Biochemist: A lysine stands out from a largely hydrophobic helix at this site on the target, a polyketide cyclase/dehydrase from Bacteroidia. We start from a 65-residue minibinder with two helices.

Target: MTTYESDIKTISSNEEVVFGILSDLNNLKKIQEQNPPTDKVKDLEFDTDSCKFVVEGFGKIGFKIIEREPNKTIKFESENAPVNVNVWIQLKQIEENKTAMKLTVKADLPAMIKMMVDKKLKEGVNMVADLLAKGLNK

Starting binder: MSLEELFRELDEDLEELERRLRREEKSSSSSGLSSGSKREKILRVIEFIRGVWKGLAERFPAFAN

Structural biologist: That lysine is the target's Lys120, which forms a salt bridge with binder Asp13. All structures and binding effects here are computed, not measured. Each trial makes substitutions in the best binder so far, the incumbent.

Biochemist: What do L6Q, L14I and F60N do together?

Structural biologist: Binder Leu6 lies against target Lys120 and Glu123, Leu14 against Val117, and Phe60 against Gln32, Leu44 and Phe46. The predicted loss is large, and no reliable pose emerges. Trading hydrophobic side chains for amides may be costly, but I can't single one out.

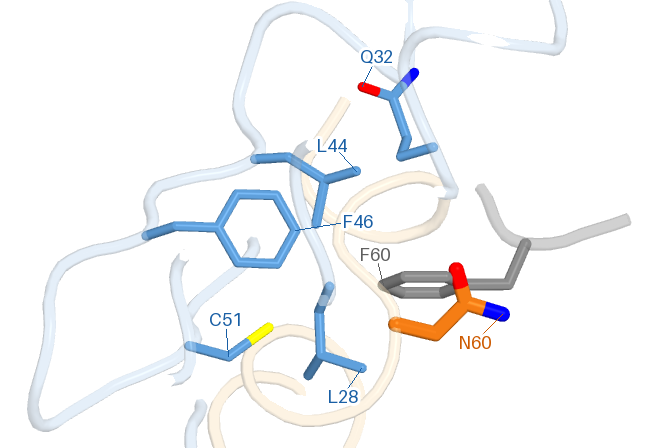
F60N, overlaid on the earlier pose near Gln32, Leu44 and Phe46, with the old side chain gray, the new one orange and target residues blue. Dashes in these pictures mark polar contacts in a single prediction; the discussion ignores those that don't recur across predictions.

Biochemist: And L6S, E9D and R59G?

Structural biologist: Like Leu6, binder Glu9 touches target Lys120. Arg59 pairs with target Asp43, hydrogen-bonds to the backbone and lies against Lys40, Val41, Leu44 and Phe53. Predicted affinity falls. The pose shifts, and although Ser6 hydrogen-bonds to target Lys120 and Glu123, Asp9 and Gly59 make little contact and the Asp13 salt bridge disappears. The shorter side chains probably leave too much uncovered.

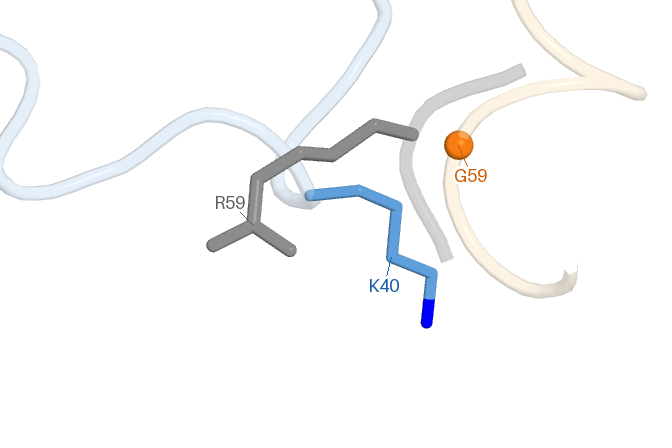
R59G near target Lys40, with the old binder overlaid on the new pose.

Biochemist: How about M1F, L21I and F48L?

Structural biologist: Binder Met1 touches target Met127, Leu21 touches Met112, and Phe48 nestles among Phe58, Ile61, Ala81 and Pro82. This variant comes out far behind in the prediction. With no dependable pose, the cause stays unclear.

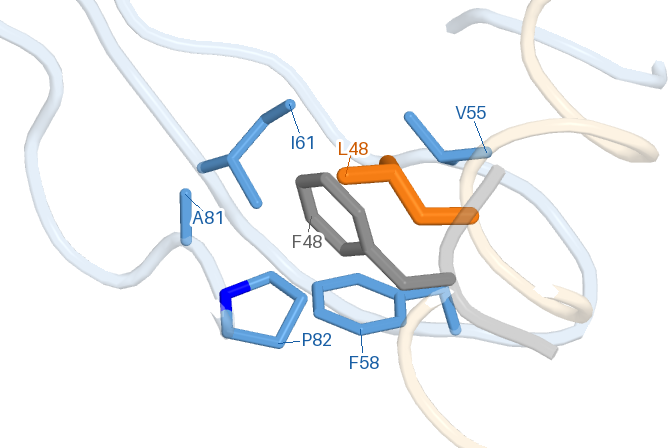
F48L beside target Phe58, Ile61, Ala81 and Pro82.

Biochemist: What about F48W alone?

Structural biologist: Replacing the ring in that same hydrophobic patch is predicted to be neutral. Trp48 reaches target Val85 but gives up Ile61, apparently an even exchange. We keep phenylalanine.

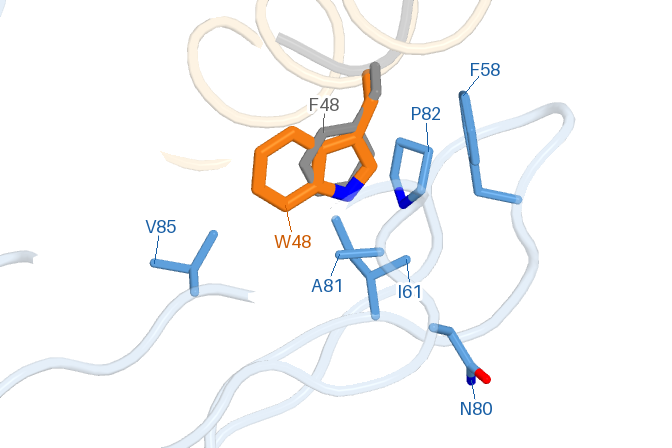
F48W among target Phe58, Ile61, Pro82 and Val85.

Biochemist: And L21A?

Structural biologist: That shortens the leucine resting on target Met112, and it is predicted to diminish binding. Alanine hardly reaches the methionine, and binder Leu14 loses target Val117, so the first helix may be less well seated.

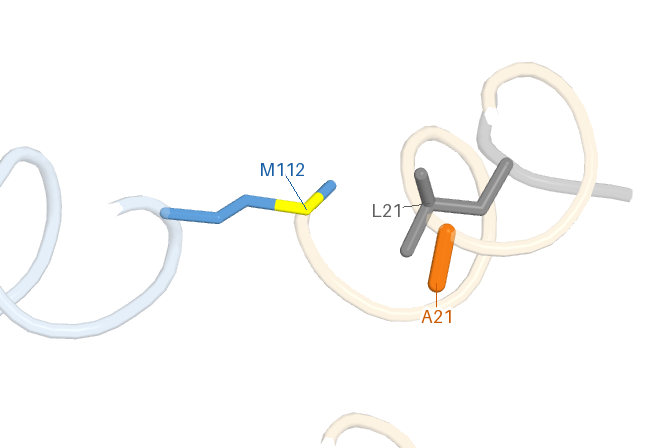
L21A opposite target Met112.

Biochemist: What follows from L10Y, E47D and R59E?

Structural biologist: Binder Leu10 contacts target Val117 and Lys120, Glu47 contacts Phe58, and Arg59 has its salt bridge to Asp43. Predicted affinity falls steeply, leaving no trustworthy pose. Glutamate could repel target Asp43, or tyrosine could crowd the helix; the trial cannot separate these.

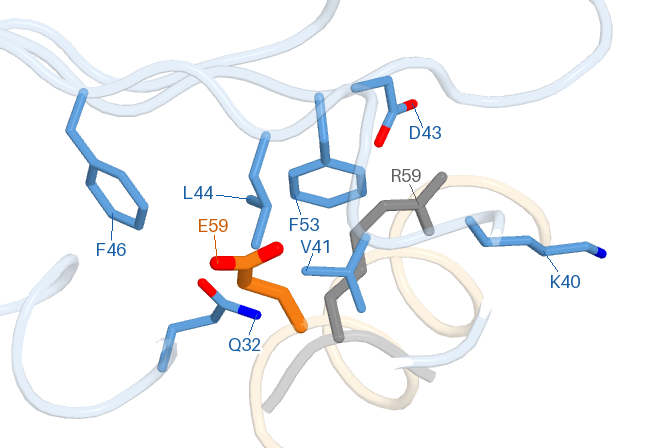
R59E overlaid on the earlier pose, near target Lys40, Asp43 and Phe53.

Biochemist: What does P61I do?

Structural biologist: Binder Pro61 sits against target Asn35. Predicted binding is essentially unchanged. The pose shifts, Ile61 grazes target Leu131, and binder Trp53 gains Gly124 and Val128 while Glu47 loses Phe58. These changes seem to cancel, and the starting design remains the incumbent.

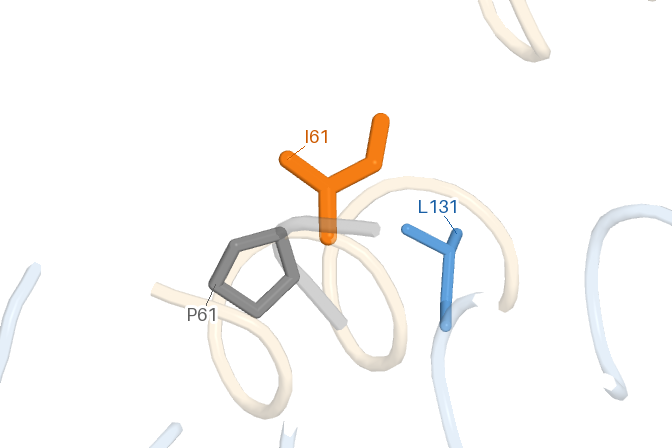
P61I near target Leu131, with the old binder overlaid on the new pose.

Biochemist: And P61I together with I42L and F60M?

Structural biologist: Binder Ile42 touches target Pro110, Met112 and Ile113, Phe60 faces Gln32, Leu44 and Phe46, and Pro61 meets Asn35. The combination is a predicted gain and becomes the incumbent. Leu42 keeps the same partners and Ile61 again just brushes Leu131, while Met60 settles on a different surface, target Val128, Leu131 and Leu132. Flexible methionine plausibly suits that aliphatic patch, though we know only that P61I is insufficient alone.

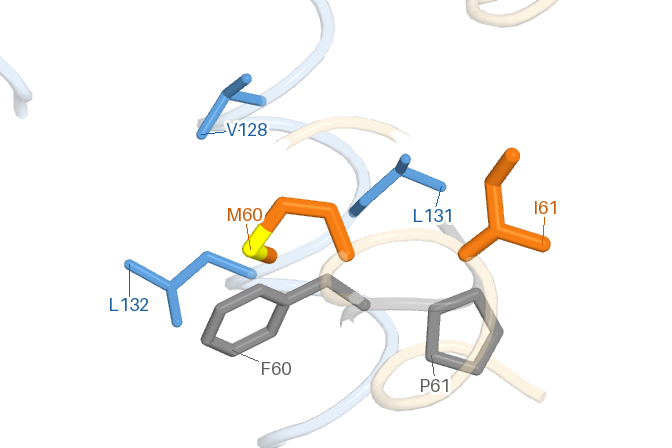
F60M and P61I near target Val128, Leu131 and Leu132, with the old binder overlaid on the new pose.

Biochemist: How do V45T, E47I and G55F fare?

Structural biologist: Binder Val45 contacts target Pro82, Val83, Pro110 and Ile113. Glu47 only skims Val55 and Gly57, and Gly55 skims Val41. Predicted affinity rises, so all three are carried forward. Thr45 retains Val83 and Ile113, Ile47 lightly meets Phe58, and Phe55 lies against target Val41, Leu44, Cys51 and Phe53. A ring filling hydrophobic space that glycine left empty is an attractive explanation, but it is not isolated.

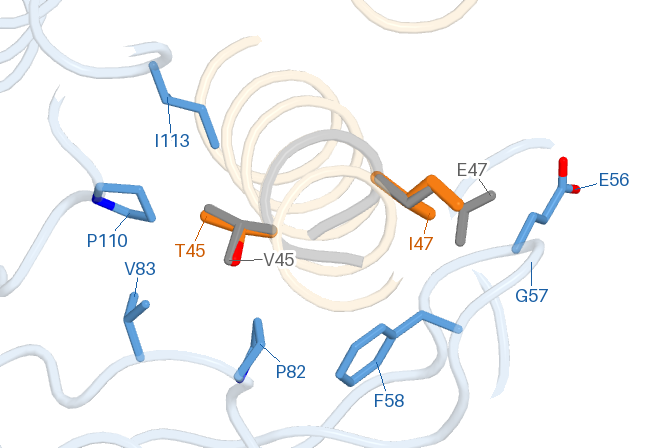
V45T and E47I near target Phe58, Val83 and Ile113.

Biochemist: What does F48W do in this background?

Structural biologist: Binder Phe48 now touches target Ile61, Ala81, Pro82 and Val85. The prediction shows no real change. Tryptophan adds target Phe58 and Phe63, so extra contact need not help. Phenylalanine stays.

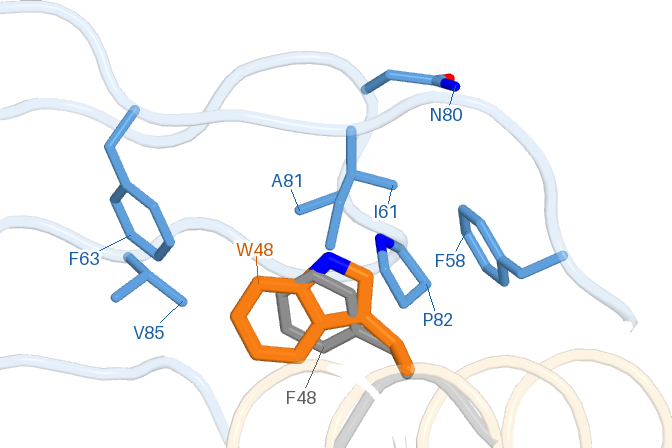
F48W among target Phe58, Ile61, Phe63, Pro82 and Val85.

Biochemist: And R39A, T45V and R59V?

Structural biologist: Binder Arg39 has no steady partner, Thr45 touches target Val83 and Ile113, and Arg59 now hydrogen-bonds to the Asn35 backbone. The set is predicted to be deleterious. Ala39 has no partner either, Val45 trades Val83 for Pro82 and Pro110, and Val59 moves to target Leu28. Binder Ala62 also leaves Asn35, so a looser hold on that loop may contribute.

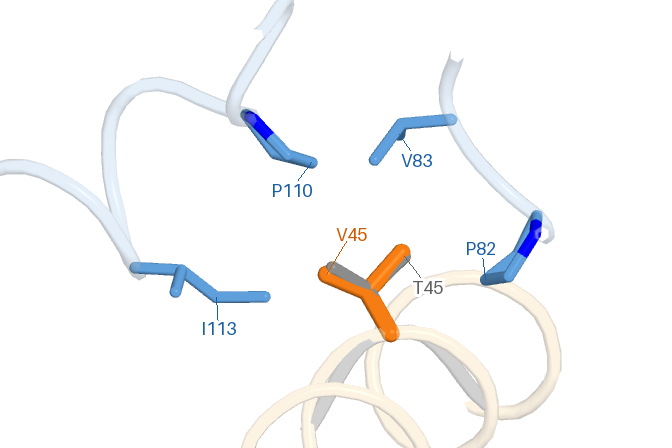
T45V among target Pro82, Val83, Pro110 and Ile113.

Biochemist: What about L6N, L42V and A64Q?

Structural biologist: Binder Leu6 covers target Lys120, Glu123 and Met127; Leu42 covers Pro110, Met112 and Ile113; Ala64 touches Leu131 and Lys134. The variant comes out level in the prediction and is not kept. Asn6 hydrogen-bonds to the Lys120 backbone, Val42 loses Met112, and Gln64 loses Lys134. Binder Leu21 regains Met112, perhaps compensating.

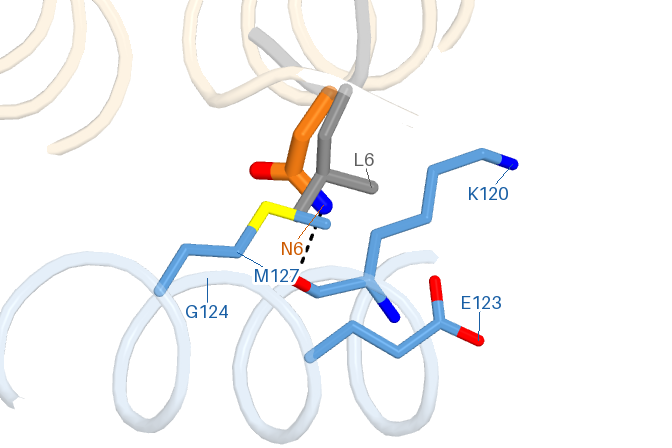
L6N beside target Lys120, Glu123 and Met127.

Biochemist: And T45Y?

Structural biologist: This replaces the small side chain against target Val83 and Ile113, and the result is a predicted loss. Tyrosine keeps both and adds Pro82 and Pro110, so the contacts don't explain it. The ring may be too bulky to sit comfortably.

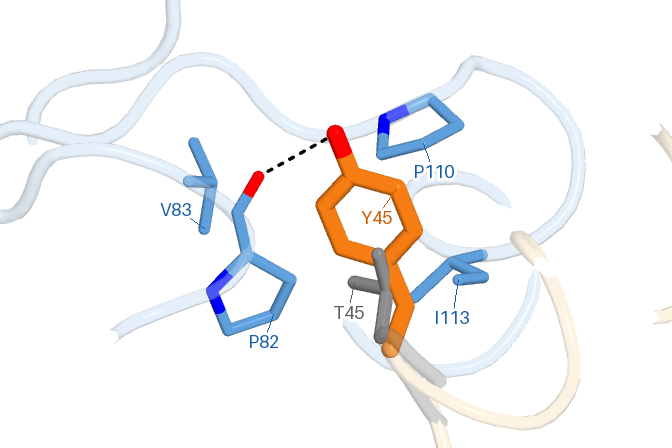
T45Y among target Pro82, Val83, Pro110 and Ile113.

Biochemist: What happens with R59Y, A62V and F63H?

Structural biologist: Binder Arg59 and Ala62 both engage target Asn35. Binder Phe63 lies among Ile31, Leu132, Gly135 and Leu136, its backbone hydrogen-bonded to Lys138. Predicted affinity drops sharply. Tyr59 meets Leu44 and Val62 stays on Asn35, while His63 keeps Ile31 but turns to hydrogen-bond with Asn35, abandoning the rest. A polar ring probably suits that hydrophobic patch poorly, though the other substitutions may share the blame.

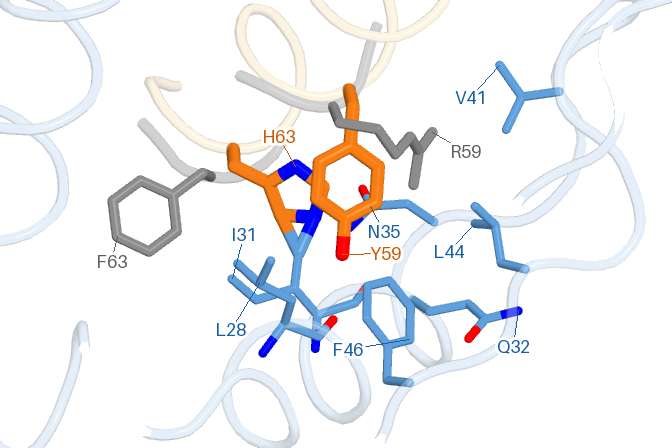
F63H and R59Y near target Ile31, Asn35 and Leu44.

Biochemist: And L17V, K54R and F55W?

Structural biologist: Binder Leu17 touches target Met112, Lys54 touches Lys40, and Phe55 touches Val41, Leu44, Cys51 and Phe53. This one comes out behind in the prediction. Val17 switches to Met116, Arg54 scarcely reaches Asp39, and Trp55 loses Leu44 and Cys51. The larger ring may fit less deeply, although it isn't tested alone.

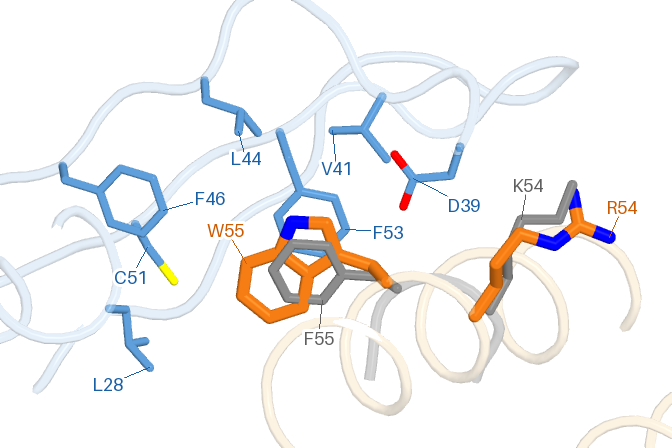
F55W and K54R near target Asp39, Val41, Leu44, Cys51 and Phe53.

Biochemist: What does R59A do by itself?

Structural biologist: It removes the arginine that bonds to the target's Asn35 backbone, and is predicted to be neutral. Ala59 brushes target Ile31, and binder Leu56 picks up Val128, possibly offsetting the missing bond. Arginine stays.

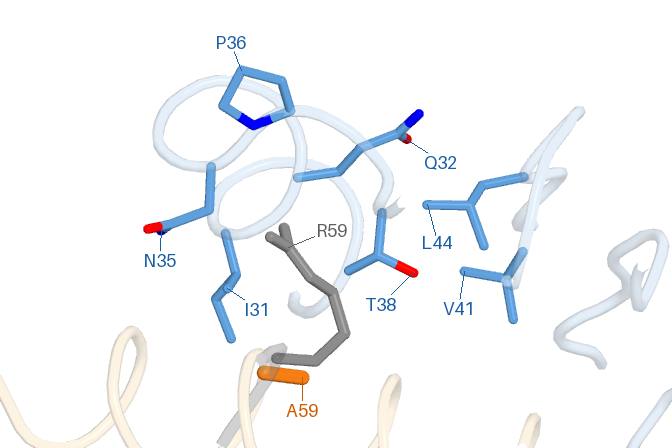
R59A near target Ile31 and Asn35.

Biochemist: And W53L?

Structural biologist: Binder Trp53 rests on target Leu121, Gly124 and Val128. The substitution is predicted to boost binding, giving a new incumbent. Leu53 itself only grazes Leu121, but binder Phe7 now reaches Gly124, Leu3 reaches Val128, and Glu9 forms a salt bridge with Lys120. Removing the bulky ring probably lets the first helix settle against the target.

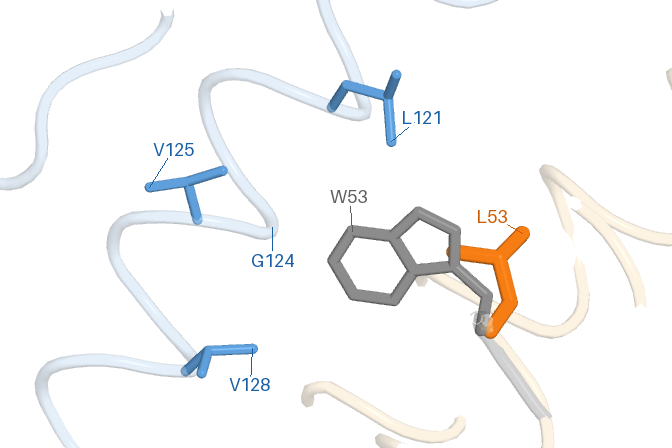
W53L facing target Leu121, Gly124 and Val128.

Biochemist: What about R59A with Leu53 in place?

Structural biologist: Arg59 still bonds to the target's Asn35 backbone. This time predicted affinity falls. Ala59 finds no steady partner, and binder Leu3 loses target Val128 and Leu131. The arginine may help maintain this particular seating, since its removal makes no predicted difference with Trp53.

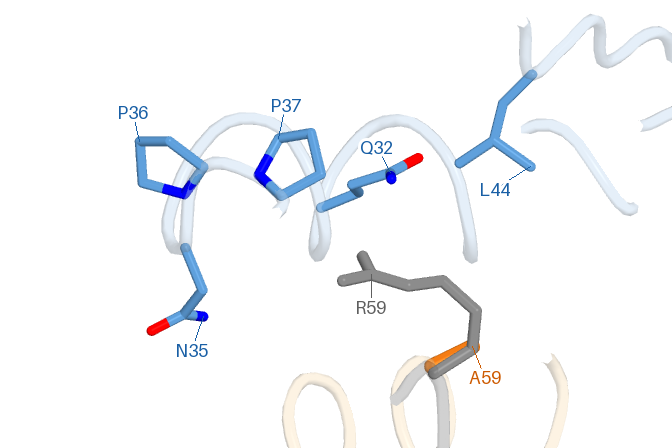
R59A near target Gln32, Asn35 and Pro36.

Biochemist: Which design is best overall?

Structural biologist: The one carrying I42L, V45T, E47I, W53L, G55F, F60M and P61I. It comes out far ahead of the start in the prediction, with a confidently modelled interface.

Final binder: MSLEELFRELDEDLEELERRLRREEKSSSSSGLSSGSKREKLLRTIIFIRGVLKFLAERMIAFAN

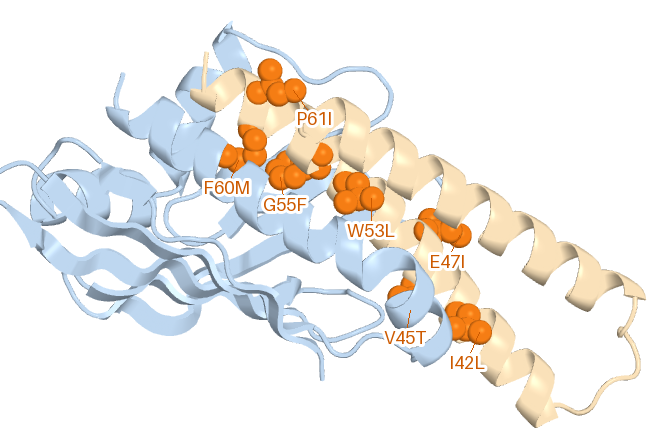
The final complex, with the target pale blue, the binder pale orange and side chains that differ from the start as orange spheres.

Biochemist: So what does this target want from a binder?

Structural biologist: The predictions favor broad hydrophobic coverage with carefully sized side chains. On the binder's first helix, Leu3, Phe7, Leu10, Leu14 and Leu17 follow the target from Met112 to Leu131, while acidic Glu9 and Asp13 pair with Lys120.

On the second, they favor an aromatic at 48 against target Ile61 and Pro82, a compact residue at 45 by Ile113, and leucine at 53, leaving room for the first helix. The favored design also places Phe55 against target Leu44 and Phe53, Met60 on Val128 and Leu132, and its Phe63 by Ile31 and Leu136, though none of these is tested alone. Arg59 supplies a hydrogen bond to the target's Asn35 backbone.

The predictions argue against tyrosine at 45, tryptophan at 53, alanine at 21 in the starting design, and alanine at 59 once Leu53 is present. Less certainly, they disfavor tryptophan at 55 and polar residues at 60 or 63.